Student: The target is Activator of Hsp90 ATPase homologue 1/2-like C-terminal domain-containing protein, from Hyphomicrobiales: MTIHQEVHFKGTPKDIYDLLLNSARFQAMTGGRSAHISTHEGGEVSMFGGDIEARNVELVPNRRIVQTWRSRAWPEGIFSIVRFELQADGTGTRLVFDQNGYPQATHHMLEDGWQKMYWGPMNHALKHH

The starting nanobody, numbered sequentially, is: EVQLVESGGGLVQPGGSLTLSCAASGFSIKYFSMAWYRQAPGKKRELVAGIFLFFGTHYMDSVKGRFTISRDNAKNSVYLQMNSLRAEDTAVYYCATLIKTGGESLLTPEAYNLWGQGTLVTVSS

Predicted starting complex, target first:
């Protein structure tokens, strides 16, 4: 199984891209959990205090982010690929999200997790910034 | 100041049930992986159950089907429902979470840097 979600945000593609790759903004929107996010392809990413580890694979400014992405609770050596595709949509942005390679038993928790831990907080952050 | 406080331990007969609670203060558990560990006298602390970000729940083999971990973000609390208790479940039960960036697997106690003081569960006739 794979995950595909589409989410609309009121911010510009740049606003969304920055939320996902700016360490301080990501940390603020996730309840103060530390985030150390490289802005370079091949760079390391740590989010949610290190509960989530990633590595940037492809970065197209304000348009696309591709990362390896895993929870530290997953078996060693297991990671998924996530893709954030940003499309201007009127005065807002449509984010097209895809994820594959994750442990199949976690499918429903991941689907719910993206809503609760990324999209919801991102919407909240955009209202206040 | 951040802290975890366990409650709900006590004396129970074999086959009985208890619900443990872990109340968090000073931080919101919404963004944290949470775990229950236990330690019997003379033994190492062992993972009982975890509820992890983006992963869901994990249980040690001997408690699968008997114990259930859950969270209530509104009450800022984590619970461990223990059914069909056995003498081997006698231990001090600890709630734990990861507050600082770590490199260890969430299935090992070394990944956790905030622990409650524990609540004693005694299963005895």
């Amino acid at each position: 199984m794979t995950i595909h979600q589409e989410v609309h945000f009121k911010g510009t593609p740049k606003d969304i891209y920055d939320l996902l790759l700016n360490s301080a903004r990501f940390q603020a929107m996730t309840g103060g959990r530390s985030a150390h996010i490289s802005t370079h392809e091949g760079g390391e990413v740590s989010m949610f205090g290190g509960d989530i580890e990633a590595r940037n694979v492809e970065l197209v400014p304000n348009r696309r982010i591709v990362q390896t992405w895993r929870s530290r609770a997953w078996p060693e050596g297991i990671f998924s690929i996530v893709r954030f595709e940003l499309q201007a949509d009127g005065t807002g942005t449509r984010l097209v999200f895809d994820q594959n390679g994750y442990p199949q038993a976690t499918h429903h928790m991941l689907e719910d997790g993206w809503q609760k831990m990324y999209w919801g907080p991102m919407n909240h952050a955009l209202k206040h910034h | 100041e951040v802290q975890l406080v366990e409650s709900g331990g006590g004396l129970v007969q074999p086959g009985g049930s208890l619900t443990l609670s872990c109340a968090a203060s000073g931080f919101s558990i919404k963004y944290f992986s949470m775990a229950w560990y236990r330690q019997a006298p003379g033994k190492k602390r062992e993972l009982v159950a975890g509820i992890f970000l983006f992963f869901g729940t994990h249980y040690m083999d001997s408690v699968k089907g008997r114990f259930t971990i859950s969270r209530d973000n509104a009450k800022n609390s984590v619970y461990l429902q223990m059914n069909s208790l056995r003498a081997e479940d006698t231990a001090v039960y600890y709630c734990a979470t990861l507050i600082k960036t770590g490199g260890e697997s969430l299935l090992t106690p070394e990944a956790y840097n905030l622990w409650g003081q524990g609540t004693l569960v005694t299963v005895s006739s």

Tutor: Every structure and effect on binding here comes from computer prediction rather than laboratory measurement.

Student: Would replacing the binder's Y with D at position 31 and E with Q at position 104 hurt binding?

Tutor: Y31, in CDR1, rests against the target's T30, G31, R33 and M117, with a backbone hydrogen bond to R33. E104, in CDR3, has one to target R72. Yes, the pair is predicted to hurt, so we keep the start. No reliable bound arrangement emerges. Losing the aromatic ring may matter, but either replacement could be responsible.

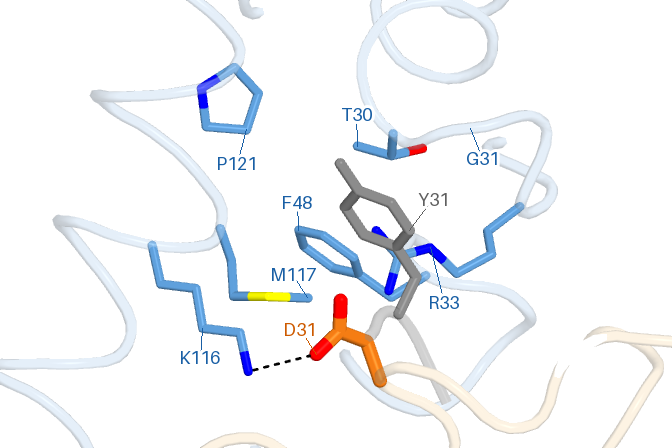
Y (gray) to D (orange) at position 31, with target residues including T30, R33 and M117 in blue. Dashes in these pictures mark polar contacts in a single prediction; some don't hold up in repeat predictions, and the text doesn't count them.

Student: Would a design with S to Q at position 105 outcompete the start?

Tutor: This CDR3 serine only grazes target R72. No, it is predicted to lose badly. Its placement on the target becomes uncertain, and so faint a contact doesn't explain the drop.

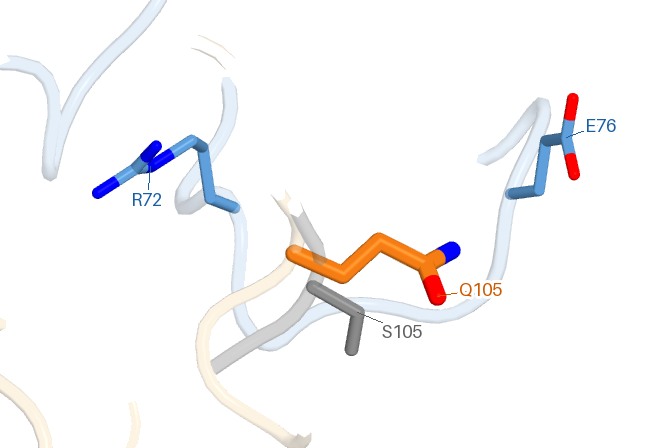
S to Q at position 105, beside target R72 and E76.

Student: What happens to binding with F to A at position 55?

Tutor: F55, in CDR2, lies against the target's A73, W74 and T106. Predicted binding improves, making this the best design so far. Alanine just brushes those residues, along with target S71 and M109. Perhaps the ring crowds this spot: a side chain can make contact without fitting well.

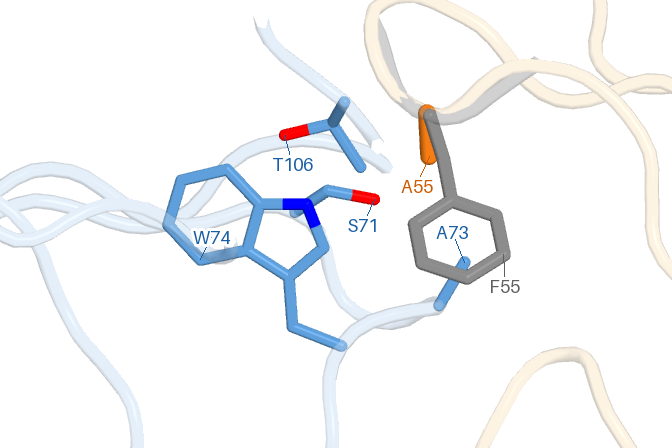
F to A at position 55, with target S71, A73, W74 and T106.

Student: Keeping A55, what is the verdict on F to S at position 52: tighter, looser or the same?

Tutor: F52, also in CDR2, leans on target A73. Much looser, by prediction, with no dependable docking. A small polar serine probably cannot cover the alanine's methyl group as the ring does. F52 stays.

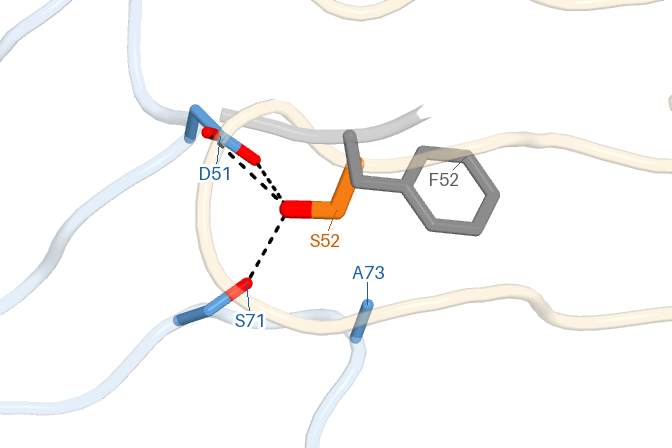
F to S at position 52, near target D51, S71 and A73.

Student: Would L to K at position 98 hurt how the binder sticks?

Tutor: L98, in CDR3, makes a backbone hydrogen bond to target R33. No, it is predicted to help greatly, and K98 joins A55 in the best design so far. Lysine keeps that bond and adds a salt bridge to target D51. Binder G102 gains a backbone hydrogen bond with target G49, and binder L106 settles against D51, although binder S33 loses its backbone bond to that aspartate. Pairing opposite charges, which leucine cannot do, likely drives the gain.

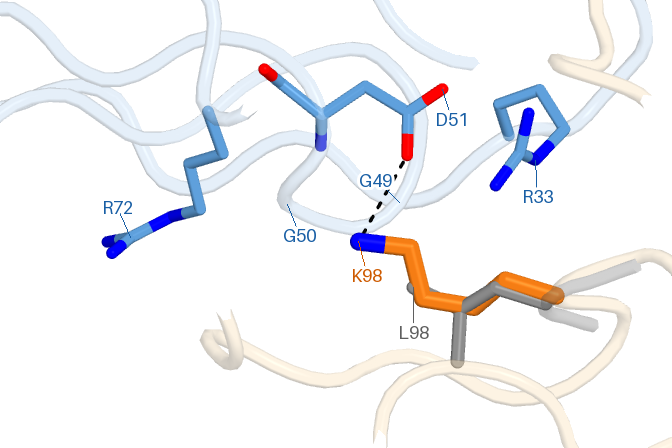
L to K at position 98, with target R33, G49, D51 and R72.

Student: Would G to L at position 103 outcompete the best design so far?

Tutor: G103, in CDR3, has a backbone hydrogen bond to target R72. Plausibly not; the predictions look evenly matched, so glycine stays. Leucine makes the same bond, and its side chain seems to add nothing useful.

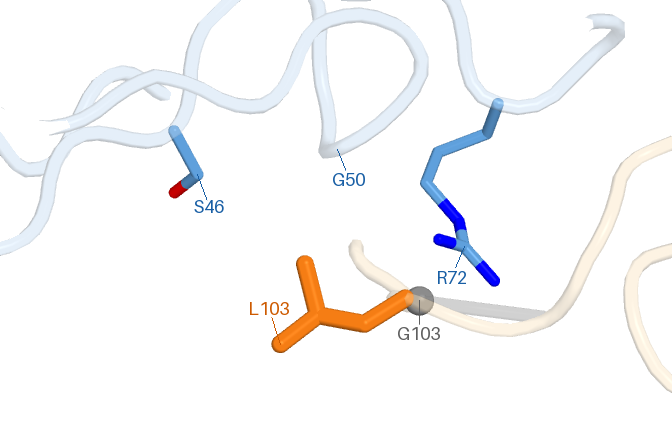
G to L at position 103, near target S46, G50 and R72.

Student: What happens if we go with G to R at position 102?

Tutor: This CDR3 glycine bonds backbone to backbone with target G49. Predicted binding gets much weaker. Arginine loses that bond and only skims target R72. Binder K100 and E104 gain backbone bonds to R72, but K98 loses its links to target R33 and D51, and T101 its bond to target S34. The long side chain probably forces the loop to rearrange, so we keep glycine.

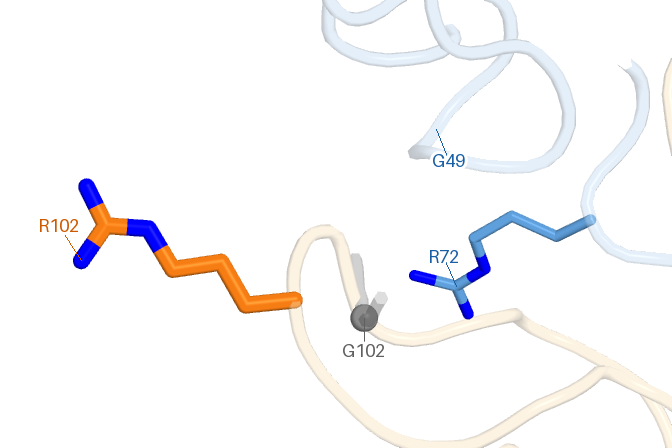
G to R at position 102, with target G49 and R72.

Student: And your verdict on G to H at position 102 with G to W at position 103?

Tutor: The glycines make backbone bonds to target G49 and R72, respectively. Far looser, the prediction says, so neither replacement is kept. Both bonds survive, leaving the drop unexplained by contacts. The loop may need shapes that glycine adopts easily. Since position 103 tolerates leucine, suspicion falls on 102, though tryptophan could also be too large.

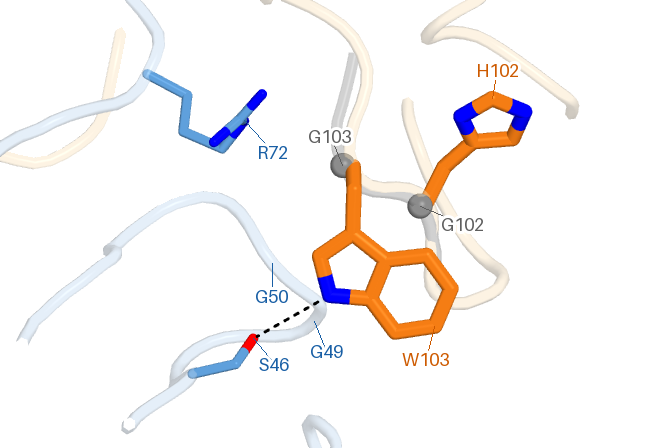
G to H at position 102 and G to W at position 103, with target S46, G49, G50 and R72.

Student: Would T to H at position 101 plus L to H at position 106 hurt?

Tutor: Both are in CDR3. T101 hydrogen-bonds to target S34 and touches G49; L106 lies against target D51, R72 and A73, sharing a backbone bond with R72. Yes, they're predicted to hurt, and both are dropped. Yet H101 bonds to target S34 and S46, H106 bonds to target D51, and further hydrogen bonds appear elsewhere. These may not repay the cost of stripping water from polar groups, or the lost backbone bond at 106. The replacements' effects can't be separated.

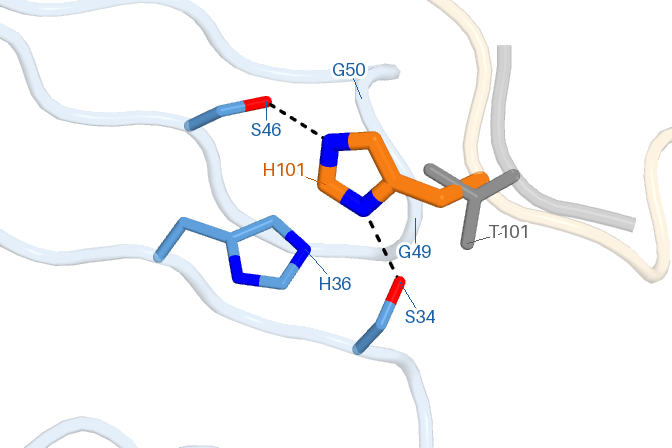
T to H at position 101, among target S34, H36, S46, G49 and G50.

Student: Would a design with Y to W at position 31 and G to Y at position 56 outcompete the best so far?

Tutor: Y31 now contacts target T30, G31, R33, M117 and P121, while G56, in CDR2, hardly reaches target M109. Yes, it is expected to win, and both replacements carry forward. W31 keeps the tyrosine's contacts and adds target F48. Y56 covers target A73, W74 and T106, the patch F55 occupies in the start. Binder A55 now meets target M109, while T101 slips off target G49. Broader aromatic coverage plausibly helps, though neither replacement can claim the credit alone.

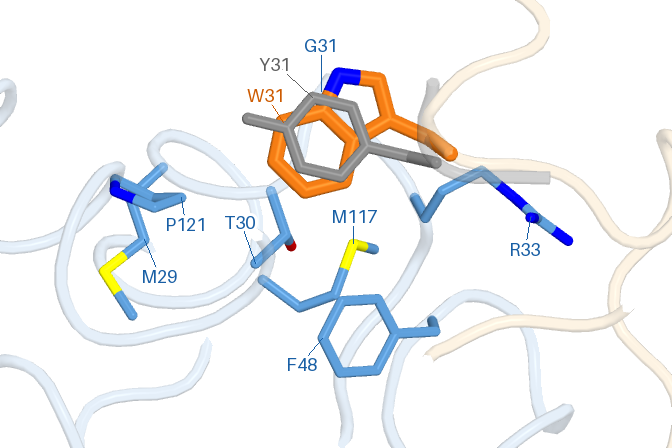
Y to W at position 31, with target T30, G31, R33, F48, M117 and P121.

Student: What happens to binding with Y to Q at position 56?

Tutor: That ring sits on target A73, W74 and T106. Nothing much; predicted binding is roughly unchanged, so Y56 stays. Glutamine hydrogen-bonds to W74 instead, and binder T101 again touches target G49. Apparently a polar contact can stand in for the ring here.

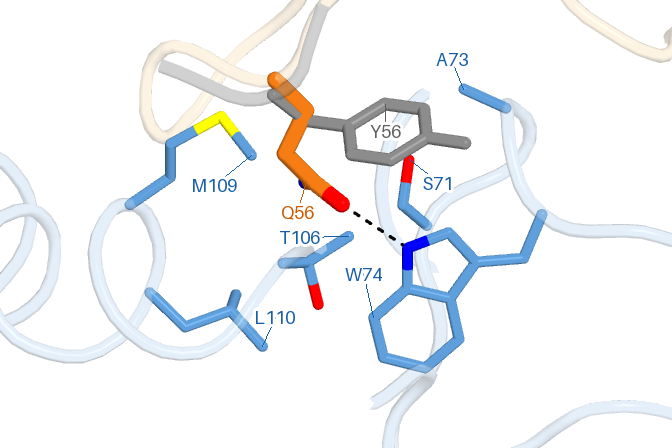
Y to Q at position 56, near target A73, W74, T106 and M109.

Student: Tighter, looser or the same for F to K at position 54 with S to R at position 105?

Tutor: F54, in CDR2, nestles among target I52, W69, L110, G113, W114, M117 and Y118; S105 lightly brushes target R72. Far looser in the prediction, with no trustworthy placement, so neither is kept. Burying a charge in that hydrophobic pocket is probably costly. However, the glutamine replacement at 105 fares badly by itself, so arginine may contribute too.

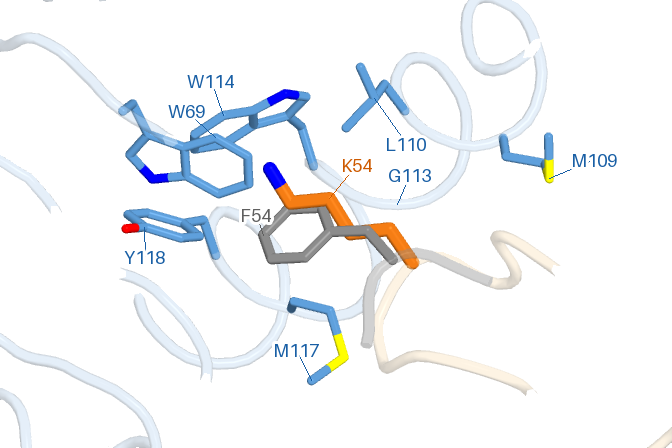
F to K at position 54, laid onto the earlier design's pose, amid target W69, L110, W114, M117 and Y118.

Student: Would F to R at position 52 hurt?

Tutor: F52 still rests on target A73. Yes, it's predicted to hurt severely, and how this design would sit is unclear. With both small serine and long, charged arginine faring poorly, the position seems to need a nonpolar surface. We keep phenylalanine.

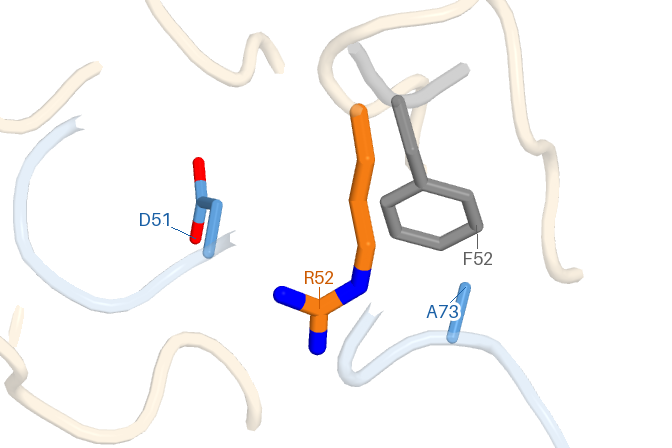
F to R at position 52, beside target D51 and A73.

Student: Would L to Y at position 53 outcompete the best design so far?

Tutor: L53, in CDR2, fits against target F48, D51 and M117. No, it is expected to lose by a wide margin. Tyrosine keeps those contacts and adds a hydrogen bond to target R33, but binder F54, A55 and Y56 lose touch with target I52, M109 and W74, respectively. Despite some new contacts elsewhere, the larger ring probably nudges CDR2 out of its seat.

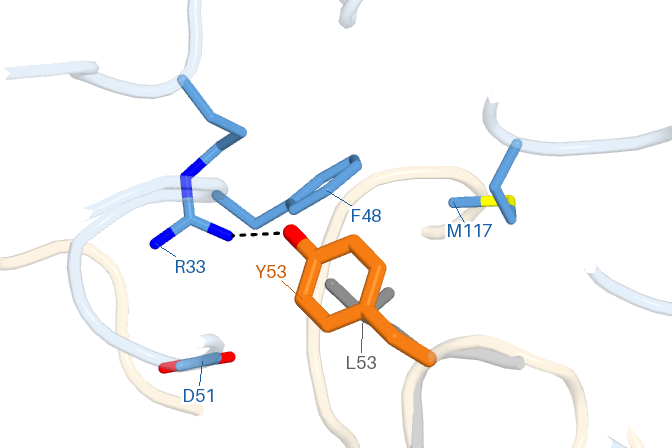
L to Y at position 53, with target R33, F48, D51 and M117.

Student: What happens with Y to W at position 56 and T to L at position 101?

Tutor: Y56 covers target A73, W74 and T106, and T101 hydrogen-bonds to target S34. Modelled binding gets weaker. W56 shifts to target A105, T106 and M109, and binder A55 loses its contact with M109. L101 touches target G49 but has no hydroxyl to offer S34. Either the shifted ring or the missing bond could explain the loss.

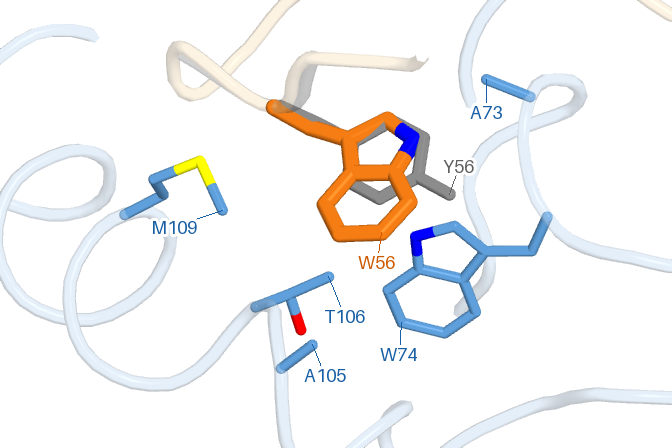
Y to W at position 56, with target A73, W74, A105, T106 and M109.

Student: Which design is best overall?

Tutor: The one carrying W31, A55, Y56 and K98. It has a confidently modelled interface and is predicted to bind far better than the start: EVQLVESGGGLVQPGGSLTLSCAASGFSIKWFSMAWYRQAPGKKRELVAGIFLFAYTHYMDSVKGRFTISRDNAKNSVYLQMNSLRAEDTAVYYCATKIKTGGESLLTPEAYNLWGQGTLVTVSS

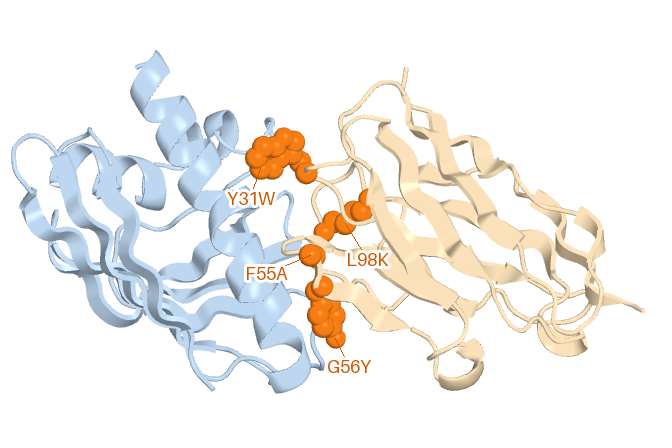
The whole final complex, with the target pale blue, the binder pale orange and side chains that differ from the start as orange spheres.

Student: So what does this target want from a binder?

Tutor: The predictions favor nonpolar contacts from CDR1 and CDR2: an aromatic at 31 over target R33 and M117, phenylalanine at 52 on target A73, leucine at 53 against target F48, and phenylalanine at 54 in the pocket around target W69 and W114. They prefer small alanine to phenylalanine at 55, and accept tyrosine or glutamine at 56.

In CDR3, they favor lysine at 98 pairing with target D51, glycine at 102 beside target G49, and serine at 105. Threonine at 101 and leucine at 106 also look worth keeping, though, as for 31 and 54, the evidence comes only from paired replacements. They argue against polar or charged groups at the nonpolar contacts, extra bulk at 53, 55, 102 or 105, and adding hydrogen bonds at the expense of fit.